Student: The target is an HTH hxlR-type domain-containing protein from Acetobacter.

Target sequence: MPELPAAYRTAPFDEHCAPRRLLRLFNGKWTTMVLHTLHLLGGSSRPGHLLRSIPDLSKKMMTQTLRELERAGLIARTVQQIMPPVVEYSLTEMGQKFIEPIEMLYHWGIEHADLLDRVTAAQHAAKAAMKDQPESITEEC

Starting binder: SEAEEKLIKELDELWEAMNKELDEVEKDLKERGFSDKEIEKVKSRVRMQYMVKMLMAMQEYLEAQQ

Structure prediction before any mutation:
């Protein structure tokens, strides 16, 4: 088998850095998770159903994220009923354009679940060590 | 809005460029005799590179809306 041409070869790769660089793109925010979940629910959802569909998402963070997405024009809020109040959020045409890149990220995460589990374990170990010696822990990328 | 239209255009252009590069990679590596498995590994890397560009553009748009 011929060796891959130089244009297709990768530079040396530090696996500790790649997942962190990907996570930094979204700075730990819930925007992609909420958008993707709305897509999986058929394009719209009431906030209670959305909250139950995303593990570890607090009501406070969901409310904040929904406001951000609405401000950005990615979702629309509709009042379905006034008494009792029933509110629904739906993807806009703009929000739908975010779905394909988000799905690429989601599928990458599935393909590399074992790597992500190892990164999570390493982060927990580093965080525990930082409580004892916070200034001595530095992760290079 | 103008910012929304600009982002949509950028995402569409990135998607189109990605698919073009994927086709070119497959054609080139098949002509060089590489296996489907080796070709798919390179194509997966190209997809990841474009995914990062798209996600960065989306993040910049979201930050500008704050």

Tutor: Every structure and binding outcome here is a computed prediction, with no measurement behind it.

Student: The first variant is I8->E. In the binder's first helix, I8 rests against the target's M94 and K97. What happens?

Tutor: Predicted binding is reduced, so the starting design remains the parent. The variant has no reliable placement on the target. Glutamate might seem a good partner for lysine, but this spot probably needs a nonpolar side chain against methionine and the lysine's carbon stem.

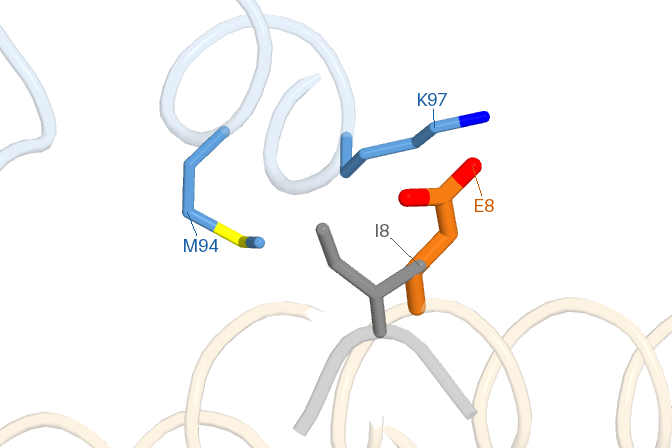
I8->E beside target M94 and K97, with the old side chain gray, the new one orange and target residues blue. Dashes in these pictures mark polar contacts in a single prediction; some don't hold up in repeat predictions, and the text doesn't count them.

Student: What about L62->D + Q65->S in the second helix? L62 touches target F98, and Q65 touches target A72.

Tutor: That variant is inferior by the score, and its position on the target is uncertain. Putting a charge against an aromatic ring is a plausible cost, though the shorter serine could also contribute.

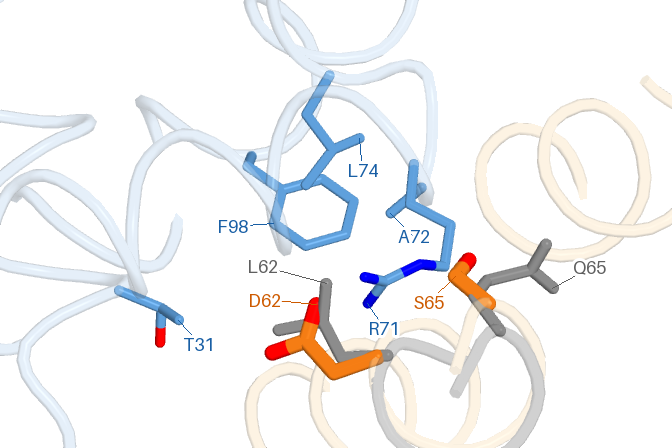
L62->D + Q65->S overlaid on the parent's pose, near target R71, A72 and F98.

Student: And Q59->A + L62->V? These second-helix residues meet target L25 and F98, respectively.

Tutor: The pair is predicted to be tolerated, with no clear gain, so the parent stays. A59 still reaches L25, V62 still reaches F98, and binder Q66 adds hydrogen bonds to target R71 and the backbone of E68. Smaller nonpolar side chains appear adequate in this combination.

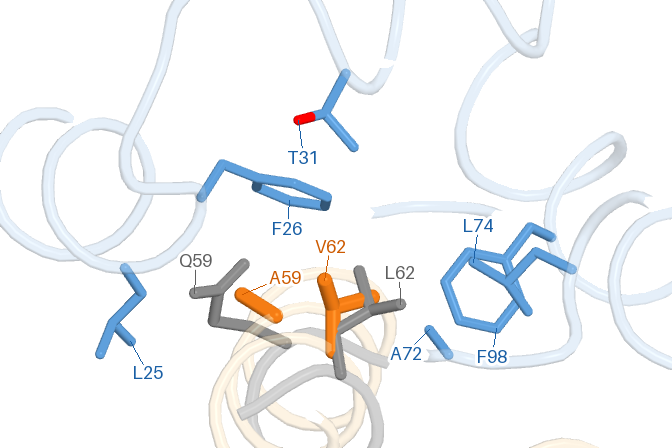
Q59->A + L62->V with target L25, F26 and F98.

Student: Next is M48->Y + M56->E, also in the second helix. M48 lies against target W108, while M56 has no steady partner.

Tutor: Predicted binding is greatly improved, and this becomes the parent. Y48 keeps W108, adds target F13, A18 and L22, and hydrogen-bonds to the A18 backbone. E56 forms a salt bridge with target R21. Elsewhere, binder M51 gains W108, while binder R45 loses its hydrogen bond to the backbone of target Y8. A better-filled nonpolar pocket and a matched charge probably both help, but this variant cannot separate them.

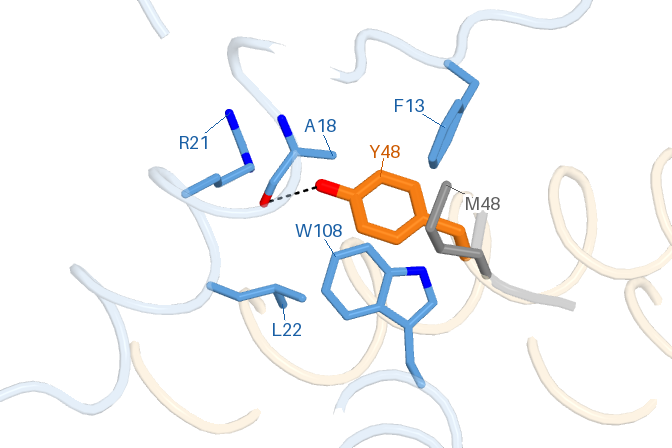
M48->Y among target F13, A18, R21, L22 and W108.

Student: What does E56->R do, reversing the charge that pairs with target R21?

Tutor: It is predicted to be harmful. R56 still touches R21, but two positive charges now sit close together in place of the salt bridge. As a single edit, it supports the idea that the acid at binder position 56 is useful in itself.

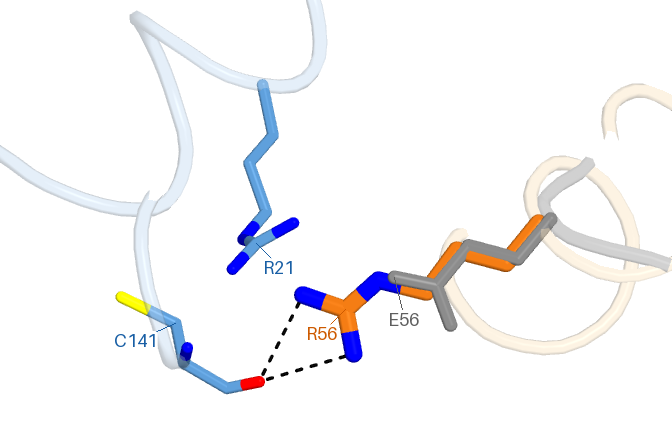
E56->R with target R21 and C141.

Student: How about V25->W + Y61->M? V25, in the first helix, touches target Y8. Y61, in the second, contacts target A72 and M94 and hydrogen-bonds to the A72 backbone.

Tutor: This one is far inferior by the score, with no dependable binding arrangement. Methionine lacks the hydroxyl for that hydrogen bond, and tryptophan may crowd Y8. Either could be responsible.

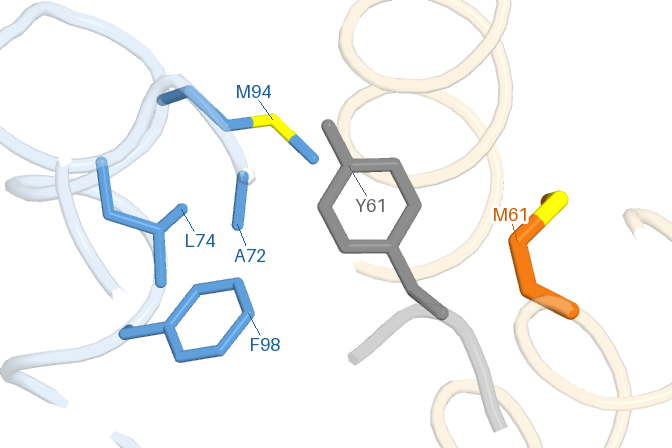
Y61->M overlaid on the parent's pose, near target A72, M94 and F98.

Student: Then Q59->P, at the second-helix position next to target L25?

Tutor: Predicted binding is sharply reduced, and the contacts cannot be read with confidence. Alanine is tolerated here alongside L62->V, so losing glutamine is unlikely to be the main problem. Proline lacks the backbone hydrogen-bond donor a helix relies on, and probably distorts this stretch.

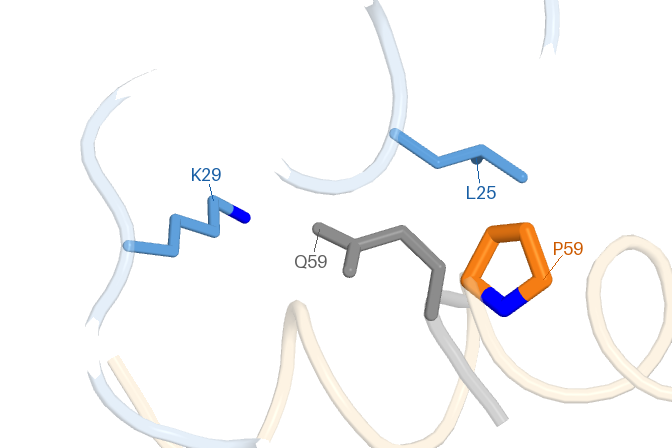
Q59->P overlaid on the parent's pose, beside target L25 and K29.

Student: V25->L + Q59->V changes the residues touching target Y8 and L25. How does it fare?

Tutor: The combination is predicted to be very damaging, and no trustworthy complex emerges. Valine branches close to the backbone and suits helices poorly, while leucine may fit awkwardly against Y8. Neither edit is tested alone, so both explanations are tentative.

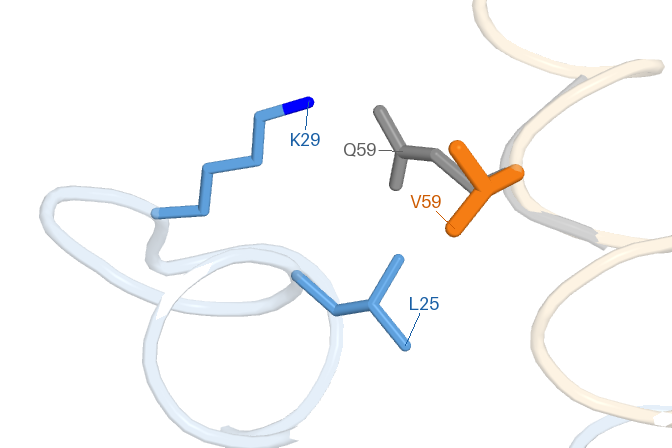
Q59->V overlaid on the parent's pose, with target L25 and K29.

Student: What about L11->F, where the first helix leans on target K97?

Tutor: It is inferior by the score. F11 keeps K97 and adds target F98, and binder L62 picks up target T31, so the contacts do not explain the loss. The rigid ring may fit less comfortably than leucine; touching more residues need not mean fitting better.

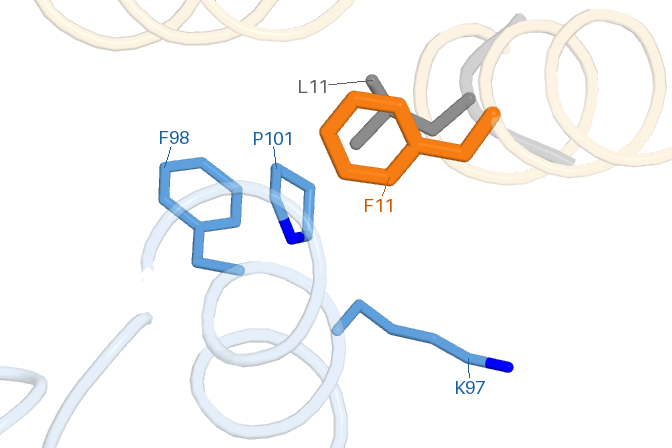
L11->F near target K97, F98 and P101.

Student: Now E24->D + L29->Y, both in the first helix. E24 only grazes target Y8, whereas L29 nestles against target L4, P5 and Y8.

Tutor: Predicted binding is much reduced, leaving the binder's placement in doubt. Tyrosine may be too bulky for the leucine's niche, and aspartate favors helices less than glutamate does. Their shares of the loss are unknown.

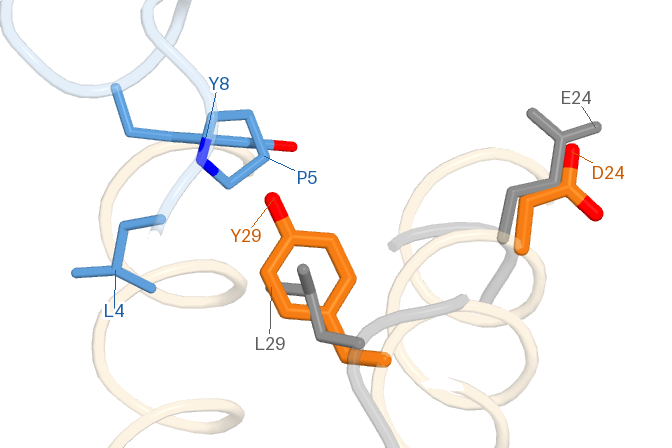
E24->D + L29->Y with target L4, P5 and Y8.

Student: And E4->A? E4 sits near the start of the first helix, against target M94.

Tutor: That edit is predicted to be helpful, and it joins Y48 and E56 in the parent. A4 keeps the M94 contact, binder R45 regains its hydrogen bond to the target Y8 backbone, and binder Q59 reaches target F26. Alanine favors helices and may suit a nonpolar neighbor better than a charged group does, though the distant changes have no obvious explanation.

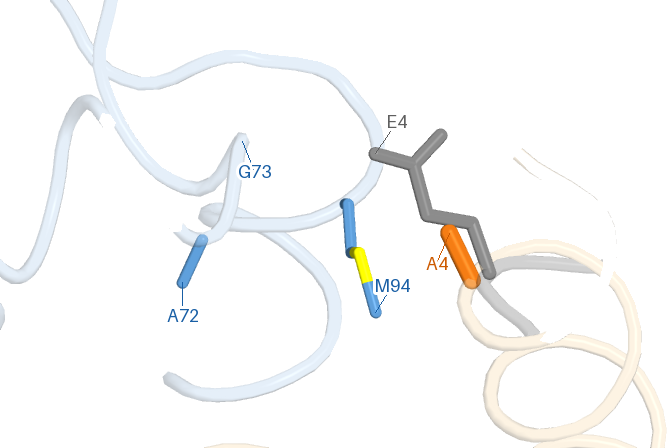
E4->A near target A72, G73 and M94.

Student: What follows from V42->Y + Y61->N in the second helix? V42 contacts target L4 and Y8, and Y61 lies on target A72 and M94, with its hydrogen bond to A72.

Tutor: The variant is far inferior by the score and cannot be placed reliably. Tyrosine could overfill the valine's space, while asparagine is probably too short to replace Y61. Both variants that remove Y61 fare badly, but each carries another edit.

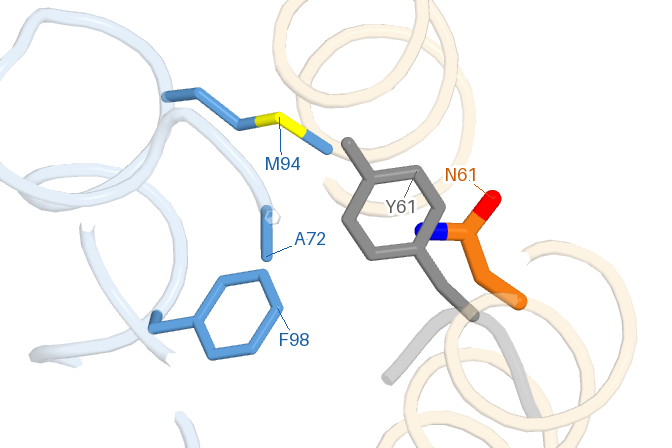
Y61->N overlaid on the parent's pose, near target A72, M94 and F98.

Student: D12->E + E56->M alters an acid on each helix. D12 forms a salt bridge with target K97, and E56 with target R21. What is the result?

Tutor: Together they are predicted to be strongly harmful. E12 keeps its bridge, but M56 loses R21 and merely brushes target L25. Binder V52 also loses R21, while binder Q66 gains target E68. The missing charge pair is the likelier cause, consistent with E56->R, though E12 may add a cost.

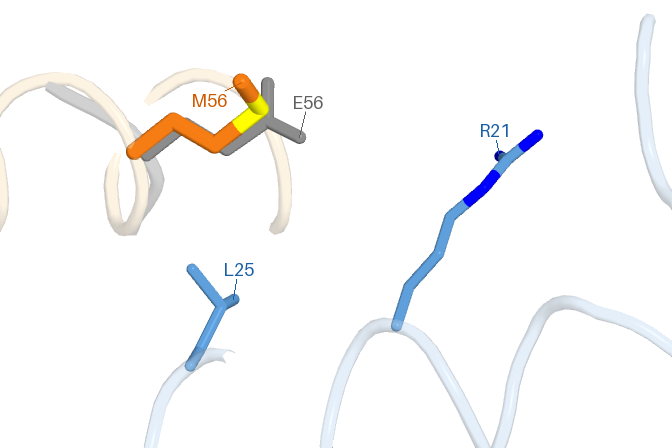
E56->M with target R21 and L25.

Student: How does L7->A compare? In the first helix, L7 spans target M94 and F98.

Tutor: Predicted binding is reduced. A7 retains only M94. Other contacts shift too: binder Y61 gains F98 and I8 gains target E93, while binder A4, L29 and R45 each give up a contact. Alanine seems too small to cover this nonpolar patch, although it suits position 4.

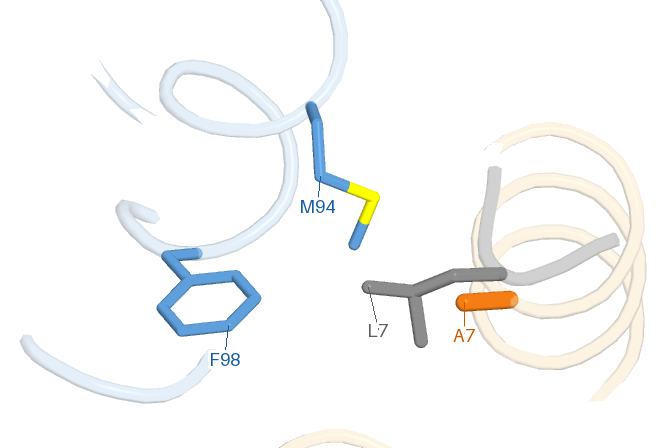
L7->A beside target M94 and F98.

Student: What about Q65->L, where the end of the second helix meets target A72?

Tutor: It is predicted to be highly damaging. L65 still touches A72, and a backbone hydrogen bond with target R71 appears. These contacts do not account for so large a drop.

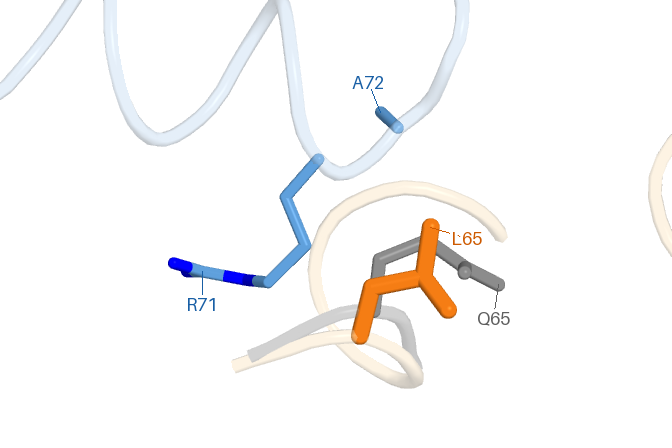
Q65->L with target R71 and A72.

Student: Next is V52->I + M58->Q, in the second helix. V52 touches target R21, and M58 sits against target F98 and P101.

Tutor: By the score this is much inferior, and the modelled complex is too uncertain to interpret. A polar amide probably suits the F98 and P101 surface poorly, but the larger isoleucine might also disturb R21.

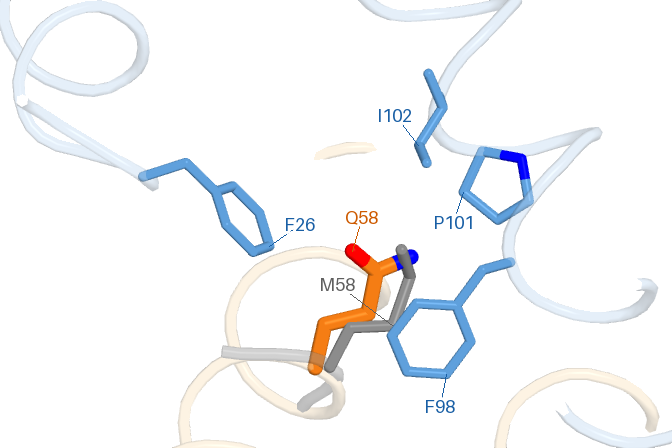
M58->Q overlaid on the parent's pose, among target F26, F98, P101 and I102.

Student: And Y48->R? Y48 contacts target F13, A18, L22 and W108, and hydrogen-bonds to the A18 backbone.

Tutor: The edit is predicted to be harmful. R48 holds on to W108 alone. Binder V52 shifts from target R21 to L22, and binder E56 gains target L25. Like the original methionine, arginine misses the rest of the pocket, which suggests that tyrosine's ring and hydroxyl suit it better than a flexible chain.

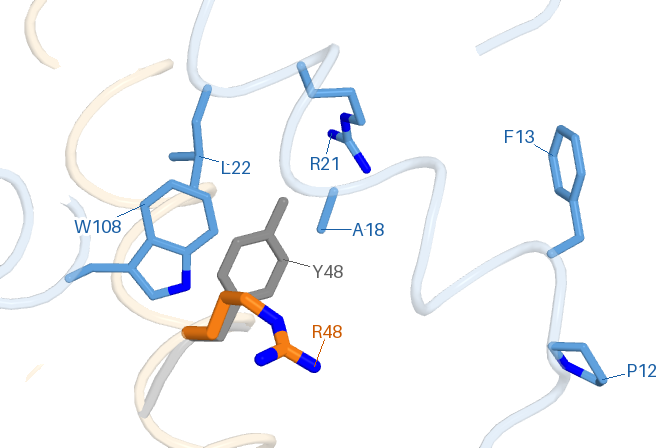
Y48->R among target F13, A18, L22 and W108.

Student: What happens with R32->P + R47->L? R32, late in the first helix, rests on target P5. R47, in the second, hardly reaches target M104.

Tutor: Predicted binding is greatly reduced. P32 only skims target P2, and L47 remains marginal at M104. Binder V42 loses target L4, and binder Q59 loses target L25 and F26. Proline may disturb the helix end and shift the binder, though a contribution from L47 cannot be excluded.

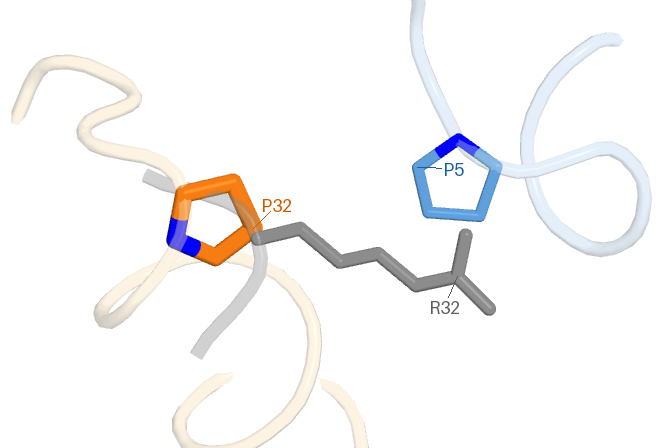
R32->P beside target P5.

Student: Which design is best overall?

Tutor: The one carrying E4->A + M48->Y + M56->E. It is far superior to the start by the score, and its interface is predicted with confidence.

Final binder: SEAAEKLIKELDELWEAMNKELDEVEKDLKERGFSDKEIEKVKSRVRYQYMVKMLEAMQEYLEAQQ

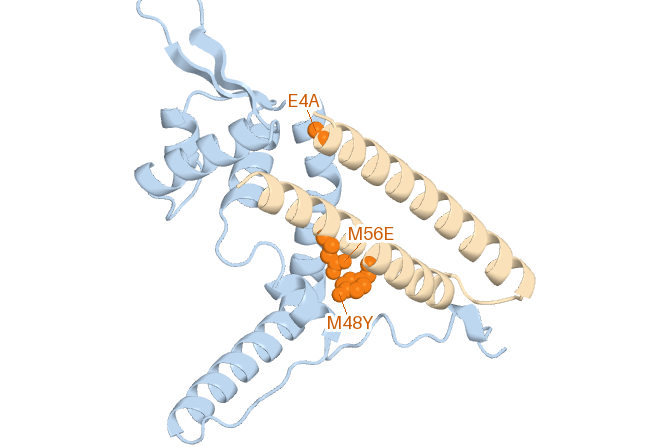
The final complex, with the target pale blue, the binder pale orange and the side chains changed by E4->A + M48->Y + M56->E as orange spheres.

Student: So what does this target want from a binder?

Tutor: The predictions favor a broad nonpolar face with well-placed polar partners. The clearest preferences are tyrosine at binder position 48, in the target's F13, A18, L22 and W108 pocket, and glutamate at 56, opposite target R21. Around target M94, K97 and F98, they favor a small alanine at 4 and larger aliphatic side chains at 7, 8 and 11. Glutamine is preferred to leucine at 65, while 59 and 62 tolerate alanine and valine together.

Paired edits suggest, less firmly, keeping binder M58 and Y61 near target F98 and A72, and binder V25, L29 and V42 at their present size around target Y8. The predictions argue against proline in the helices, acids on nonpolar contacts, arginine at 48 or 56, and bulky rings where an aliphatic side chain already fits.